Engineer: The target is a DUF6922 domain-containing protein, possibly just one domain of it: MDGRYKIPVWLYSLFWDVNPREVDLSRNSTLVIERVLNEGDQKALKWLFRTYTEDEIRQAVLHSRSLSLKTARCWQNYFNLKEEAMRCFGMYSTGPATSYSPEL

The starting binder is a nanobody: EVQLVESGGGLVQPGGSLTLSCAASGFTGIVLNMAWYRQAPGKKRELVAGITIGGSTKYADSVKGRFTISRDNAKNSVYLQMNSLRAEDTAVYYCAALILPLRTLTLVNYWGQGTLVTVSS

Structure prediction before any mutation:
């Protein structure tokens, strides 16, 4: 089977909330990158770096709101990113908690 | 226990060639970057060449065109092909790897014990 634009079958368990056969590596790149960074094992991570450029992965790290803070800190260090540039860190997050930000 | 084991060092004449090898083992995780450093007597350890998990490479200016770094991700191994060796290349060469253990997600640099390269007429 040609899986160049499809996620490999052995990754299907990471995509429990969608039909993995319908995940397209190009159109759904943000979902794929975020899920593998958060939940992937070493085989999945090696696959990720073969499948996407480091710049594509770095951009997903910068703009994701879905990375766990531990995962985000890890990849912040790898890519040498400033905390204030990353959406997943604290005061610049647009998650539910920001609706009641303390007075500035 | 993480181990980086270098091999391939030795005595070689100027203009000669050597291939250094290093394999990383003893961990559950992913090897992100691998590199070769060297340290000559009385000098600071310097980067010779580095390679990312995606295959991007970097070389010290002093070795560009003479040395080639490569890796085998399936074997967690890195290689340094050293051609046109000069006396100035005499040093202890160290393998280094940036490893991510998936349990802790804490990036750690590991170093091998080094392999001696001597370039002498």
């Amino acid at each position: 089977m040609d899986g160049r634009y499809k996620i490999p079958v052995w990754l299907y368990s990471l995509f429990w909330d969608v039909n993995p056969r319908e995940v397209d590596l190009s159109r759904n790149s943000t979902l794929v990158i975020e899920r593998v960074l958060n939940e992937g094992d070493q085989k999945a991570l090696k696959w990720l770096f073969r499948t996407y450029t480091e710049d594509e992965i770095r951009q997903a790290v910068l703009h994701s709101r879905s990375l766990s803070l531990k995962t985000a800190r890890c990849w912040q260090n790898y890519f040498n990113l400033k905390e204030e540039a990353m959406r997943c860190f604290g005061m610049y997050s647009t998650g539910p908690a920001t609706s009641y930000s303390p007075e500035l | 226990e993480v181990q980086l084991v270098e091999s391939g060092g030795g005595l070689v004449q100027p203009g000669g060639s050597l291939t250094l090898s290093c394999a990383a083992s003893g961990f559950t995780g992913i090897v992100l970057n691998m590199a070769w450093y060297r340290q000559a007597p009385g000098k600071k350890r310097e980067l010779v060449a580095g390679i990312t998990i995606g295959g991007s490479t970097k070389y010290a200016d002093s070795v560009k065109g003479r040395f080639t770094i490569s890796r085998d991700n399936a074997k967690n191994s890195v290689y340094l092909q050293m051609n046109s060796l000069r006396a100035e290349d005499t040093a202890v060469y160290y393998c280094a790897a940036l490893i991510l253990p998936l349990r802790t997600l804490t990036l750690v640099n590991y170093w091998g014990q080094g392999t001696l390269v001597t370039v002498s007429s």

Where do they meet?

Analyst: On a mostly helical surface of the target. The binder's Leu32, Asn33, Leu98 and Leu107 gather around target Tyr78, and its CDR3 leucines also reach target Asp41, Gln42, Lys70, Cys74 and Trp75. CDR1 covers target Gln42, Leu45 and Lys46, while CDR2 extends to target Phe49 and Glu54. Numbering is sequential along each chain, with no antibody scheme, and all mutations are in the binder. Every structure and effect on binding here is computed rather than measured.

Engineer: How would you characterise the impact of p.Ile30Leu/p.Asn33Asp on the bound state?

Analyst: It is predicted to be stabilised, and this candidate becomes the current lead. Leu30 lies against target Leu45 and Lys46, as isoleucine does, and Asp33 keeps the hydrogen bond to target Tyr78. Contact with target Cys74 passes from binder Leu107 to Leu105. A carboxylate may accept the tyrosine's hydrogen bond better, or leucine's shape may fit better, but their contributions can't be separated.

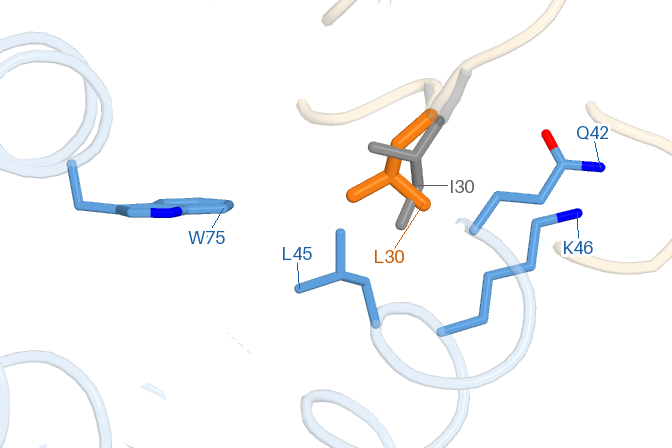
The p.Ile30Leu site, with the old side chain gray, the new one orange, and target Gln42, Leu45, Lys46 and Trp75 blue. Only one of the repeated predictions is pictured each time, with dashes for its possible hydrogen bonds; the text follows the consensus of the predictions, so the two can differ.

Engineer: Does p.Asp33Leu/p.Thr104Tyr/p.Leu107Ile damage the interface?

Analyst: Yes, predicted binding suffers badly, so the current lead stays. Leucine at 33 cannot hydrogen-bond to target Tyr78 and only grazes it, while Tyr104 loses threonine's faint contact with target Lys70. The binder shifts, placing its Ile107 against target Cys74, Trp75 and Tyr78, away from Asn77. The missing hydrogen bond is one plausible cause.

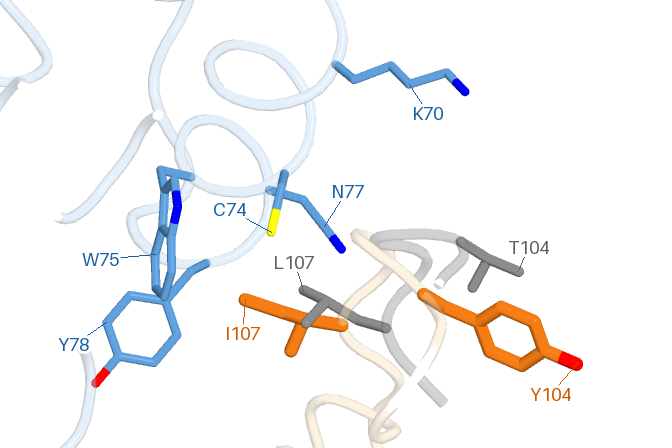
Mutations p.Thr104Tyr/p.Leu107Ile with target Lys70, Cys74, Trp75, Asn77 and Tyr78.

Engineer: Does p.Val31Pro/p.Thr104Ser improve affinity?

Analyst: No, predicted affinity drops sharply, and neither mutation is kept. In the current lead, Val31 has no stable partner and Thr104 only brushes target Lys70. The candidate has no reliable placement, and those sparse contacts don't explain why.

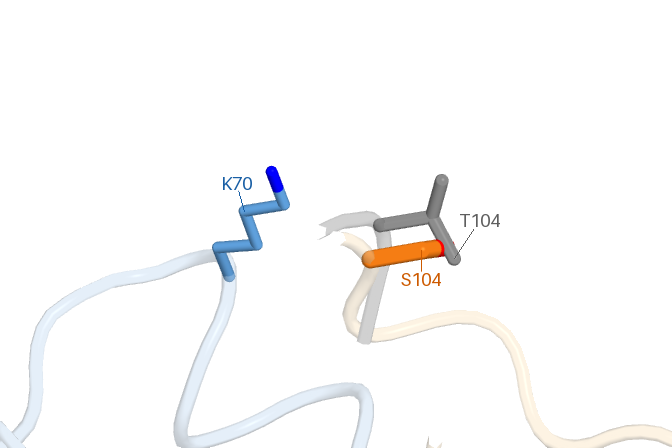
Mutation p.Thr104Ser overlaid on the earlier pose, near target Lys70.

Engineer: Claim: p.Leu98Lys/p.Arg103Ser makes a better binder than the current lead. Agree or disagree?

Analyst: Disagree; it's predicted to be about equal and isn't adopted. Lys98 rests on target Tyr78 as leucine does, probably through its hydrocarbon stem. Ser103 barely reaches target Lys70, where Arg103 makes a backbone hydrogen bond. Binder Leu30 gains target Phe49 while binder Leu105 loses target Cys74, so the changes may cancel.

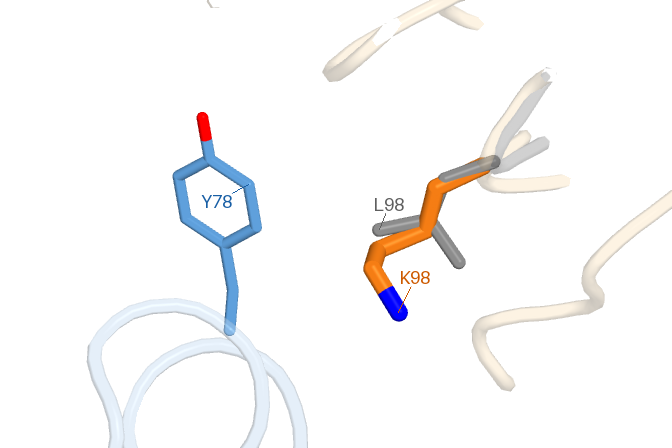
Mutation p.Leu98Lys beside target Tyr78.

Engineer: What does p.Gly29Leu/p.Leu30Tyr/p.Asp33Ile do to the bound state?

Analyst: It is strongly destabilised in the prediction, so the current lead stands. No trustworthy pose emerges. The lead's Gly29 makes a backbone hydrogen bond to target Gln42, and its Leu30 fits against target Leu45 and Lys46. Larger residues may crowd that patch, and isoleucine cannot reproduce Asp33's hydrogen bond to target Tyr78.

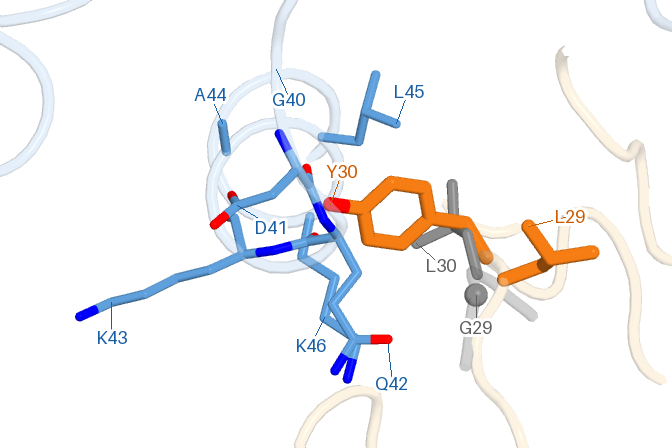
Mutations p.Gly29Leu/p.Leu30Tyr on the earlier pose, with target Gly40 through Lys46.

Engineer: Can you tell me whether p.Val31Pro/p.Lys58Glu harms the interface?

Analyst: No, it is expected to benefit binding, and this becomes the current lead. Neither position touches the target steadily, before or after. Elsewhere, binder Leu30 gains target Gln42 and binder Leu100 loses target Cys74. Proline might stiffen CDR1, or the charge reversal might help at a distance, but the contacts don't settle it.

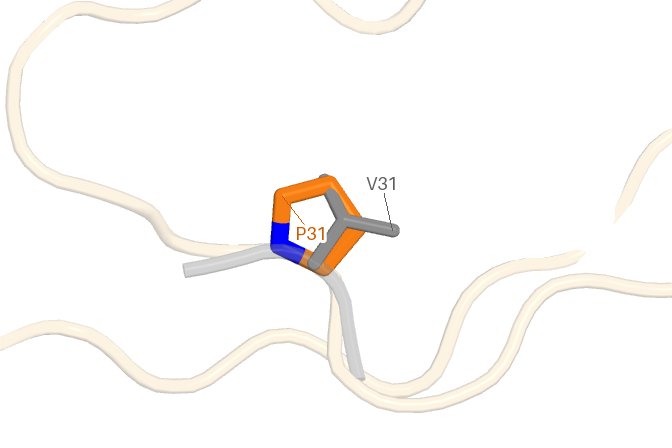
Mutation p.Val31Pro, with no target residue close enough to draw.

Engineer: Is affinity higher with p.Leu98Lys/p.Thr104Ser?

Analyst: No, computed affinity falls steeply, and the candidate is dropped. It alters the binder's contact with target Tyr78 and its light touch on target Lys70, and its pose is uncertain. Lys98 is tolerated in an earlier pairing, whereas Ser104 now appears in two heavy losses. That casts suspicion on the serine without isolating it.

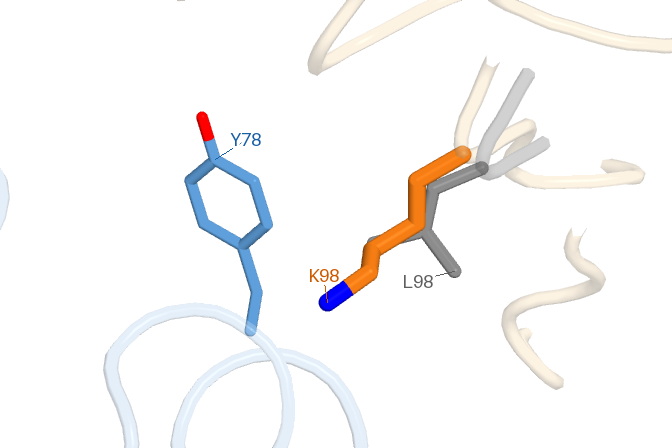
The p.Leu98Lys site with target Tyr78.

Engineer: Claim: p.Leu30Ile/p.Asp33Asn binds better than the current lead. Agree or disagree?

Analyst: Disagree; it is predicted to bind far worse, so Leu30 and Asp33 stay. Leu30 covers target Gln42, Leu45 and Lys46, and Asp33 bonds to target Tyr78. Restoring the starting residues leaves no dependable pose, although both make contacts in the starting design. The pair may matter more alongside Pro31 and Glu58.

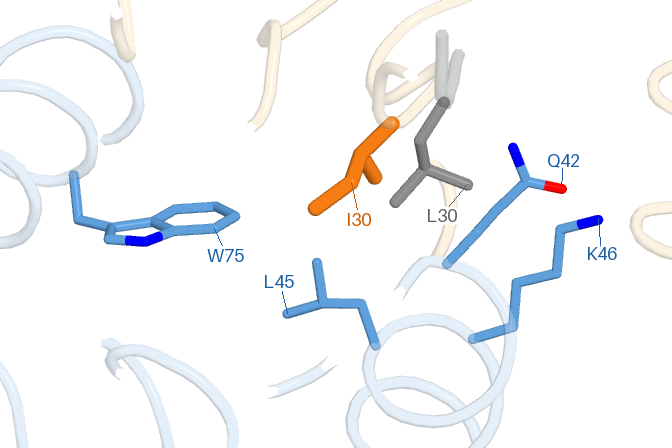
Mutation p.Leu30Ile on the earlier pose, with target Gln42, Leu45, Lys46 and Trp75.

Engineer: How does p.Leu102Lys/p.Arg103Ser affect the bound state?

Analyst: The modelled complex is greatly destabilised, and the current lead is unchanged. Binder Leu102 lies against target Asp41 and Gln42, while Arg103 by now only skims target Lys70. Lysine might seem a natural partner for that aspartate, but no convincing pose supports a salt bridge. Losing leucine's nonpolar packing may be the cost.

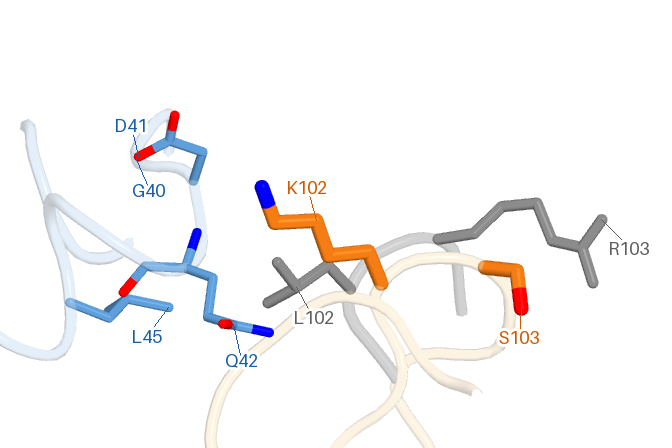
Mutations p.Leu102Lys/p.Arg103Ser on the earlier pose, with target Gly40, Asp41, Gln42 and Leu45.

Engineer: Would p.Thr104Trp/p.Leu107Trp damage the interface?

Analyst: Yes, binding is expected to suffer severely, and both are discarded. The lead's Leu107 sits against target Asn77 and Tyr78, and its Thr104 just reaches target Lys70. Two bulky indole rings may crowd the site or distort CDR3, though the candidate can't be placed well enough to tell.

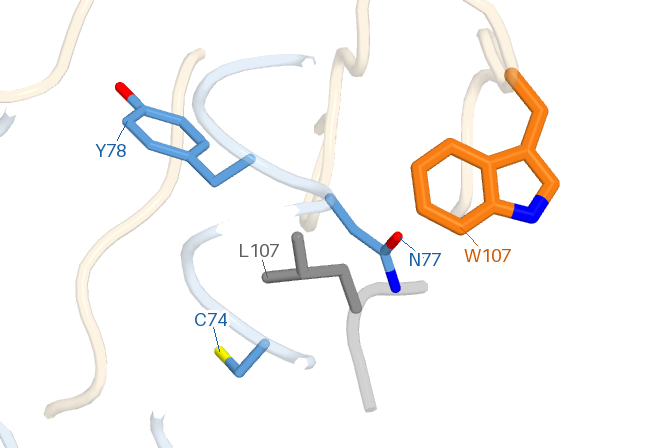
Mutation p.Leu107Trp on the earlier pose, beside target Cys74, Asn77 and Tyr78.

Engineer: Does p.Asp33Met/p.Leu100Met raise affinity?

Analyst: No, predicted affinity is much lower, so the current lead holds. Methionine is a poor substitute for aspartate as a hydrogen-bond partner of target Tyr78, and it is floppier than the leucine resting on target Trp75. Either could contribute, and the binding geometry is unresolved.

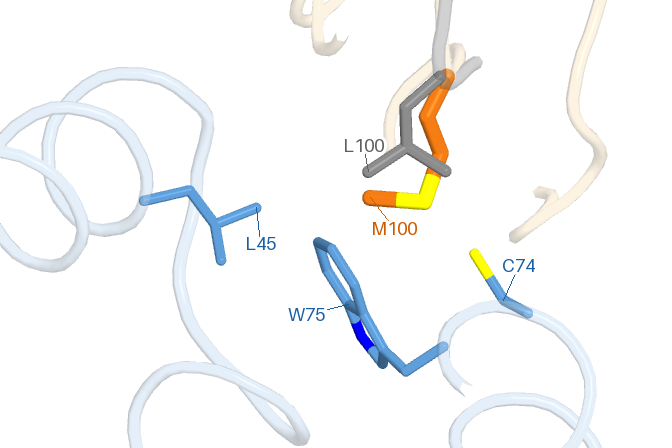
Mutation p.Leu100Met with target Leu45, Cys74 and Trp75.

Engineer: Claim: p.Leu32Met/p.Leu98Phe beats the current lead. Agree or disagree?

Analyst: Disagree; modelled binding is far worse, and the candidate is set aside. Both original leucines touch target Tyr78, and Leu32 also meets target Trp75. The replacements remain hydrophobic yet give no credible pose, which suggests that shape matters around these rings.

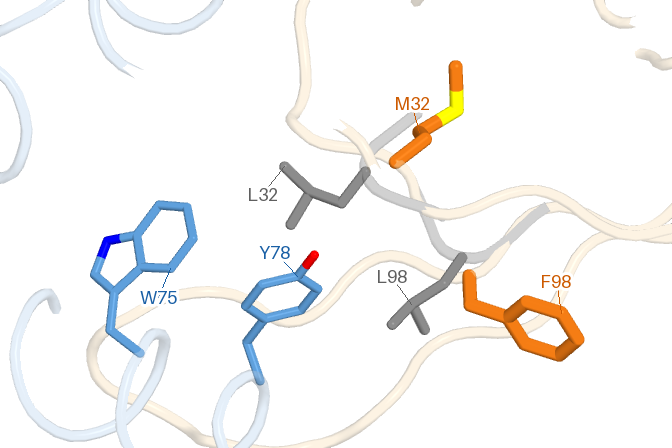
Mutations p.Leu32Met/p.Leu98Phe on the earlier pose, with target Trp75 and Tyr78.

Engineer: How would you describe the bound state with p.Leu98Lys/p.Pro101Ile/p.Arg103Ser?

Analyst: It is predicted to be stabilised, making this the current lead. Lys98 keeps leucine's contact with target Tyr78, Ser103 grazes target Lys70 as arginine does, and position 101 has no steady partner either way. The contacts therefore don't explain the gain. Since Lys98 and Ser103 together are neutral earlier, removing proline may help CDR3 settle, but Pro31 and Glu58 have also arrived since that comparison.

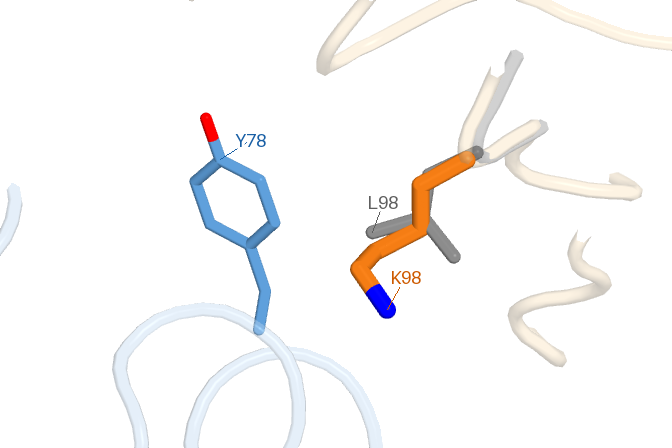
Mutation p.Leu98Lys next to target Tyr78.

Engineer: Does p.Asp33Asn/p.Ile101Pro/p.Leu107Lys hurt the interface?

Analyst: Yes, computed binding suffers greatly, and nothing carries forward. The lead's Leu107 now lies against target Cys74, Asn77 and Tyr78, where a partly buried lysine charge could be costly. The candidate also removes the carboxylate facing target Tyr78 and restores the loop proline. With no reliable pose, the blame can't be divided.

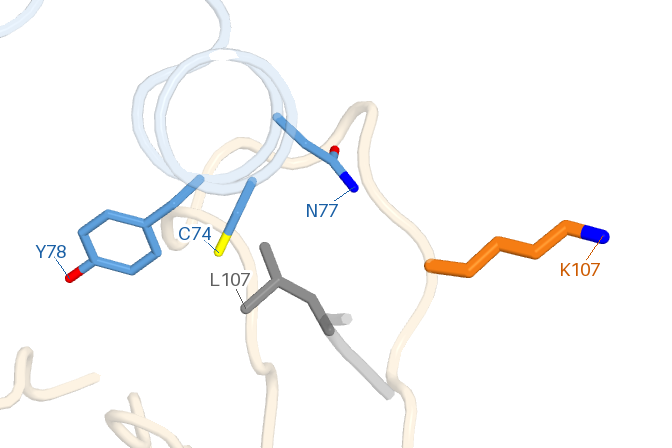
Mutation p.Leu107Lys on the earlier pose, with target Cys74, Asn77 and Tyr78.

Engineer: Can you tell me whether p.Ile53Lys/p.Leu100Ile improves affinity?

Analyst: No, expected affinity drops a long way, and the current lead remains. Its Ile53 leans on target Phe49 and its Leu100 on target Trp75. Lysine brings charge to one aromatic contact, and isoleucine moves a branch at the other. Either might spoil the fit, and the candidate finds no clear position.

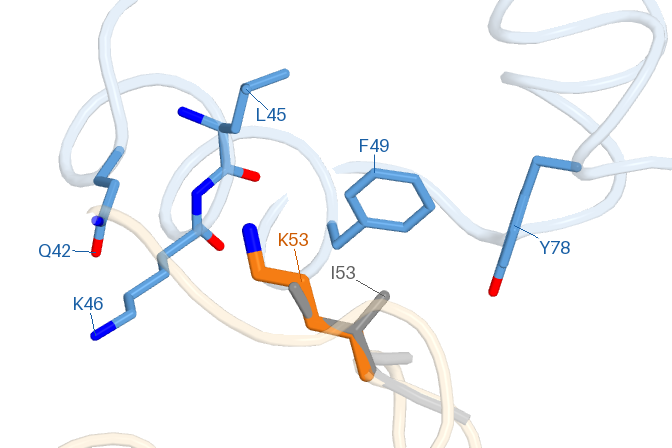
Mutation p.Ile53Lys on the earlier pose, with target residues including Leu45, Lys46 and Phe49.

Engineer: Claim: p.Asp33Pro/p.Ser56Glu is a better binder than the current lead. Agree or disagree?

Analyst: Disagree; it is predicted to bind much worse and isn't kept. Pro33 still touches target Tyr78 but loses the hydrogen bond. Glu56 gives up serine's hydrogen bond to target Glu54, and the two acids may repel. In the shifted pose, binder Pro31 gains a backbone bond to target Tyr78, but binder Gly29 and Leu30 lose target Gln42, and Leu30 also leaves target Lys46.

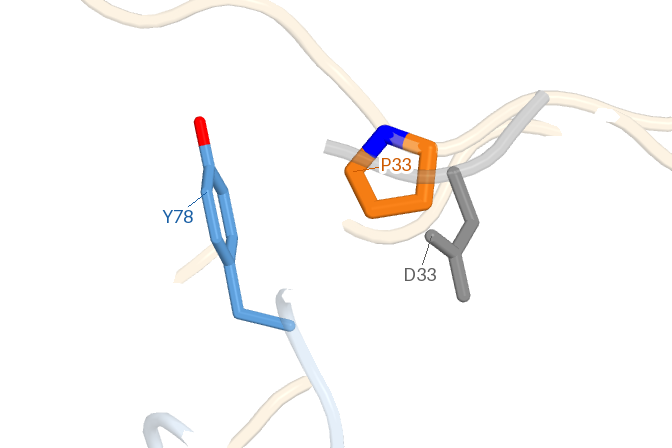
Mutation p.Asp33Pro beside target Tyr78, with the old binder overlaid on the new pose.

Engineer: What is the impact of p.Lys98Val/p.Ser103Thr on the bound state?

Analyst: It is heavily destabilised in the model, so the current lead stays. Valine may be too short to reach target Tyr78 as lysine and leucine do. Ser103 hardly touches target Lys70, so any effect of threonine may come through loop shape. The pose is too uncertain to check either idea.

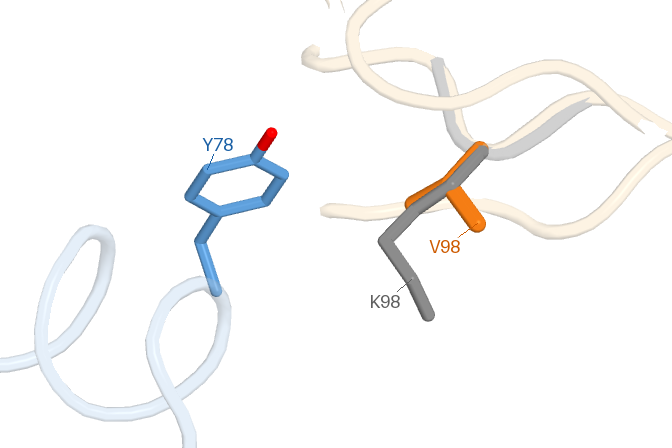
Mutation p.Lys98Val on the earlier pose, beside target Tyr78.

Engineer: Is the interface damaged by p.Leu100Phe/p.Ser103Ile?

Analyst: Yes, predicted binding is far weaker, and both mutations are dropped. Phenylalanine may not fit where leucine meets target Trp75, and isoleucine replaces a small polar residue at the fringe of target Lys70. No firm placement emerges, as in the other candidates that replace Leu100.

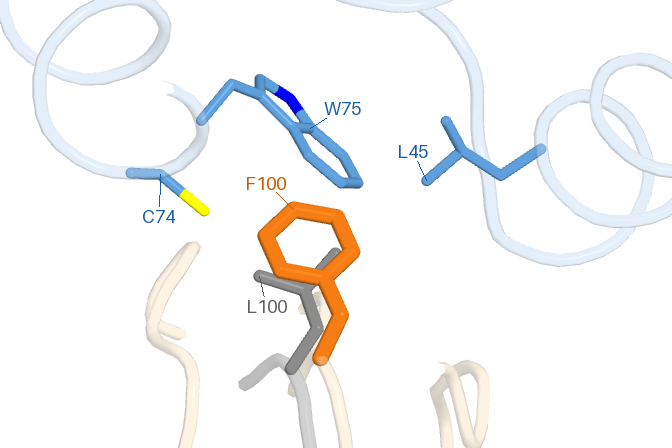
Mutation p.Leu100Phe with target Leu45, Cys74 and Trp75.

Engineer: Does affinity improve with p.Asp33Ile/p.Leu107His?

Analyst: No, computed affinity drops sharply, and the current lead is retained. The binder moves, and both positions leave target Tyr78. Ile33 instead touches the target's Pro102 and Leu104, while His107 lies against target Arg50 and hydrogen-bonds to its backbone. Binder Thr52 also stops packing against target Glu54. The new contacts apparently don't replace those around the tyrosine.

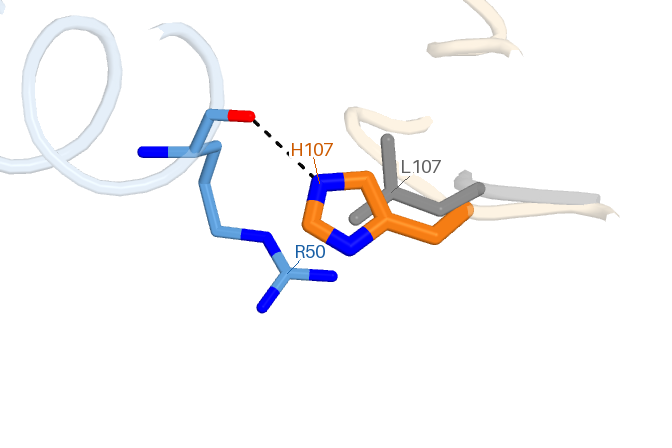
Mutation p.Leu107His near target Arg50, with the old binder overlaid on the new pose.

Engineer: Which design comes out best overall?

Analyst: The one carrying p.Ile30Leu/p.Val31Pro/p.Asn33Asp/p.Lys58Glu/p.Leu98Lys/p.Pro101Ile/p.Arg103Ser. It is predicted to bind far better than the start, with a confidently modelled interface. Its sequence is: EVQLVESGGGLVQPGGSLTLSCAASGFTGLPLDMAWYRQAPGKKRELVAGITIGGSTEYADSVKGRFTISRDNAKNSVYLQMNSLRAEDTAVYYCAAKILILSTLTLVNYWGQGTLVTVSS

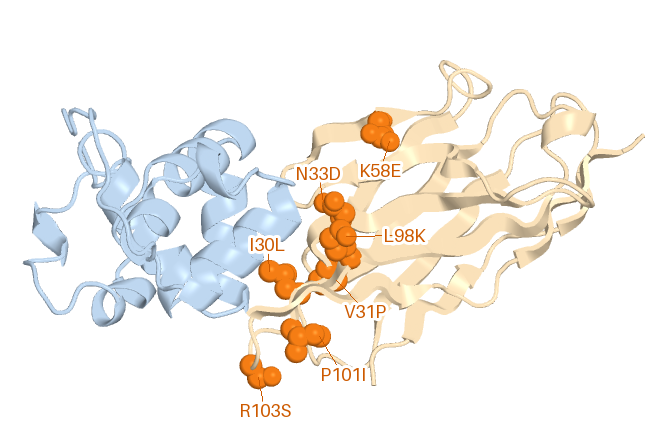
The whole final complex, with the target pale blue, the binder pale orange, and side chains that differ from the start as orange spheres.

Engineer: What does this target want from a binder?

Analyst: The predictions favor surrounding target Tyr78 with a hydrogen-bonding aspartate at binder position 33, leucines at 32 and 107, and lysine or leucine at 98. They favor aliphatic packing nearby: Leu30 on target Gln42, Leu45 and Lys46, Ile53 on target Phe49, Leu100 on target Trp75, Leu102 on target Asp41 and Gln42, and Leu105 on target Lys70 and Cys74.

Hydrogen bonds complete the modelled site, from binder Gly29 to target Gln42, from binder Thr52, Gly54 and Ser56 to target Glu54, and from framework Asn73 and Asn76 to target Lys46. Binder Pro31, Glu58 and Ile101 accompany predicted gains without steady contacts, so positions off the interface deserve attention too.

The predictions disfavor replacing the binder's Asp33, Leu100 or Thr104, putting aromatic rings in place of its packing leucines, introducing lysine at 53, 102 or 107, and facing target Glu54 with another acid. Every candidate changes several residues, so these preferences are inferred from combinations.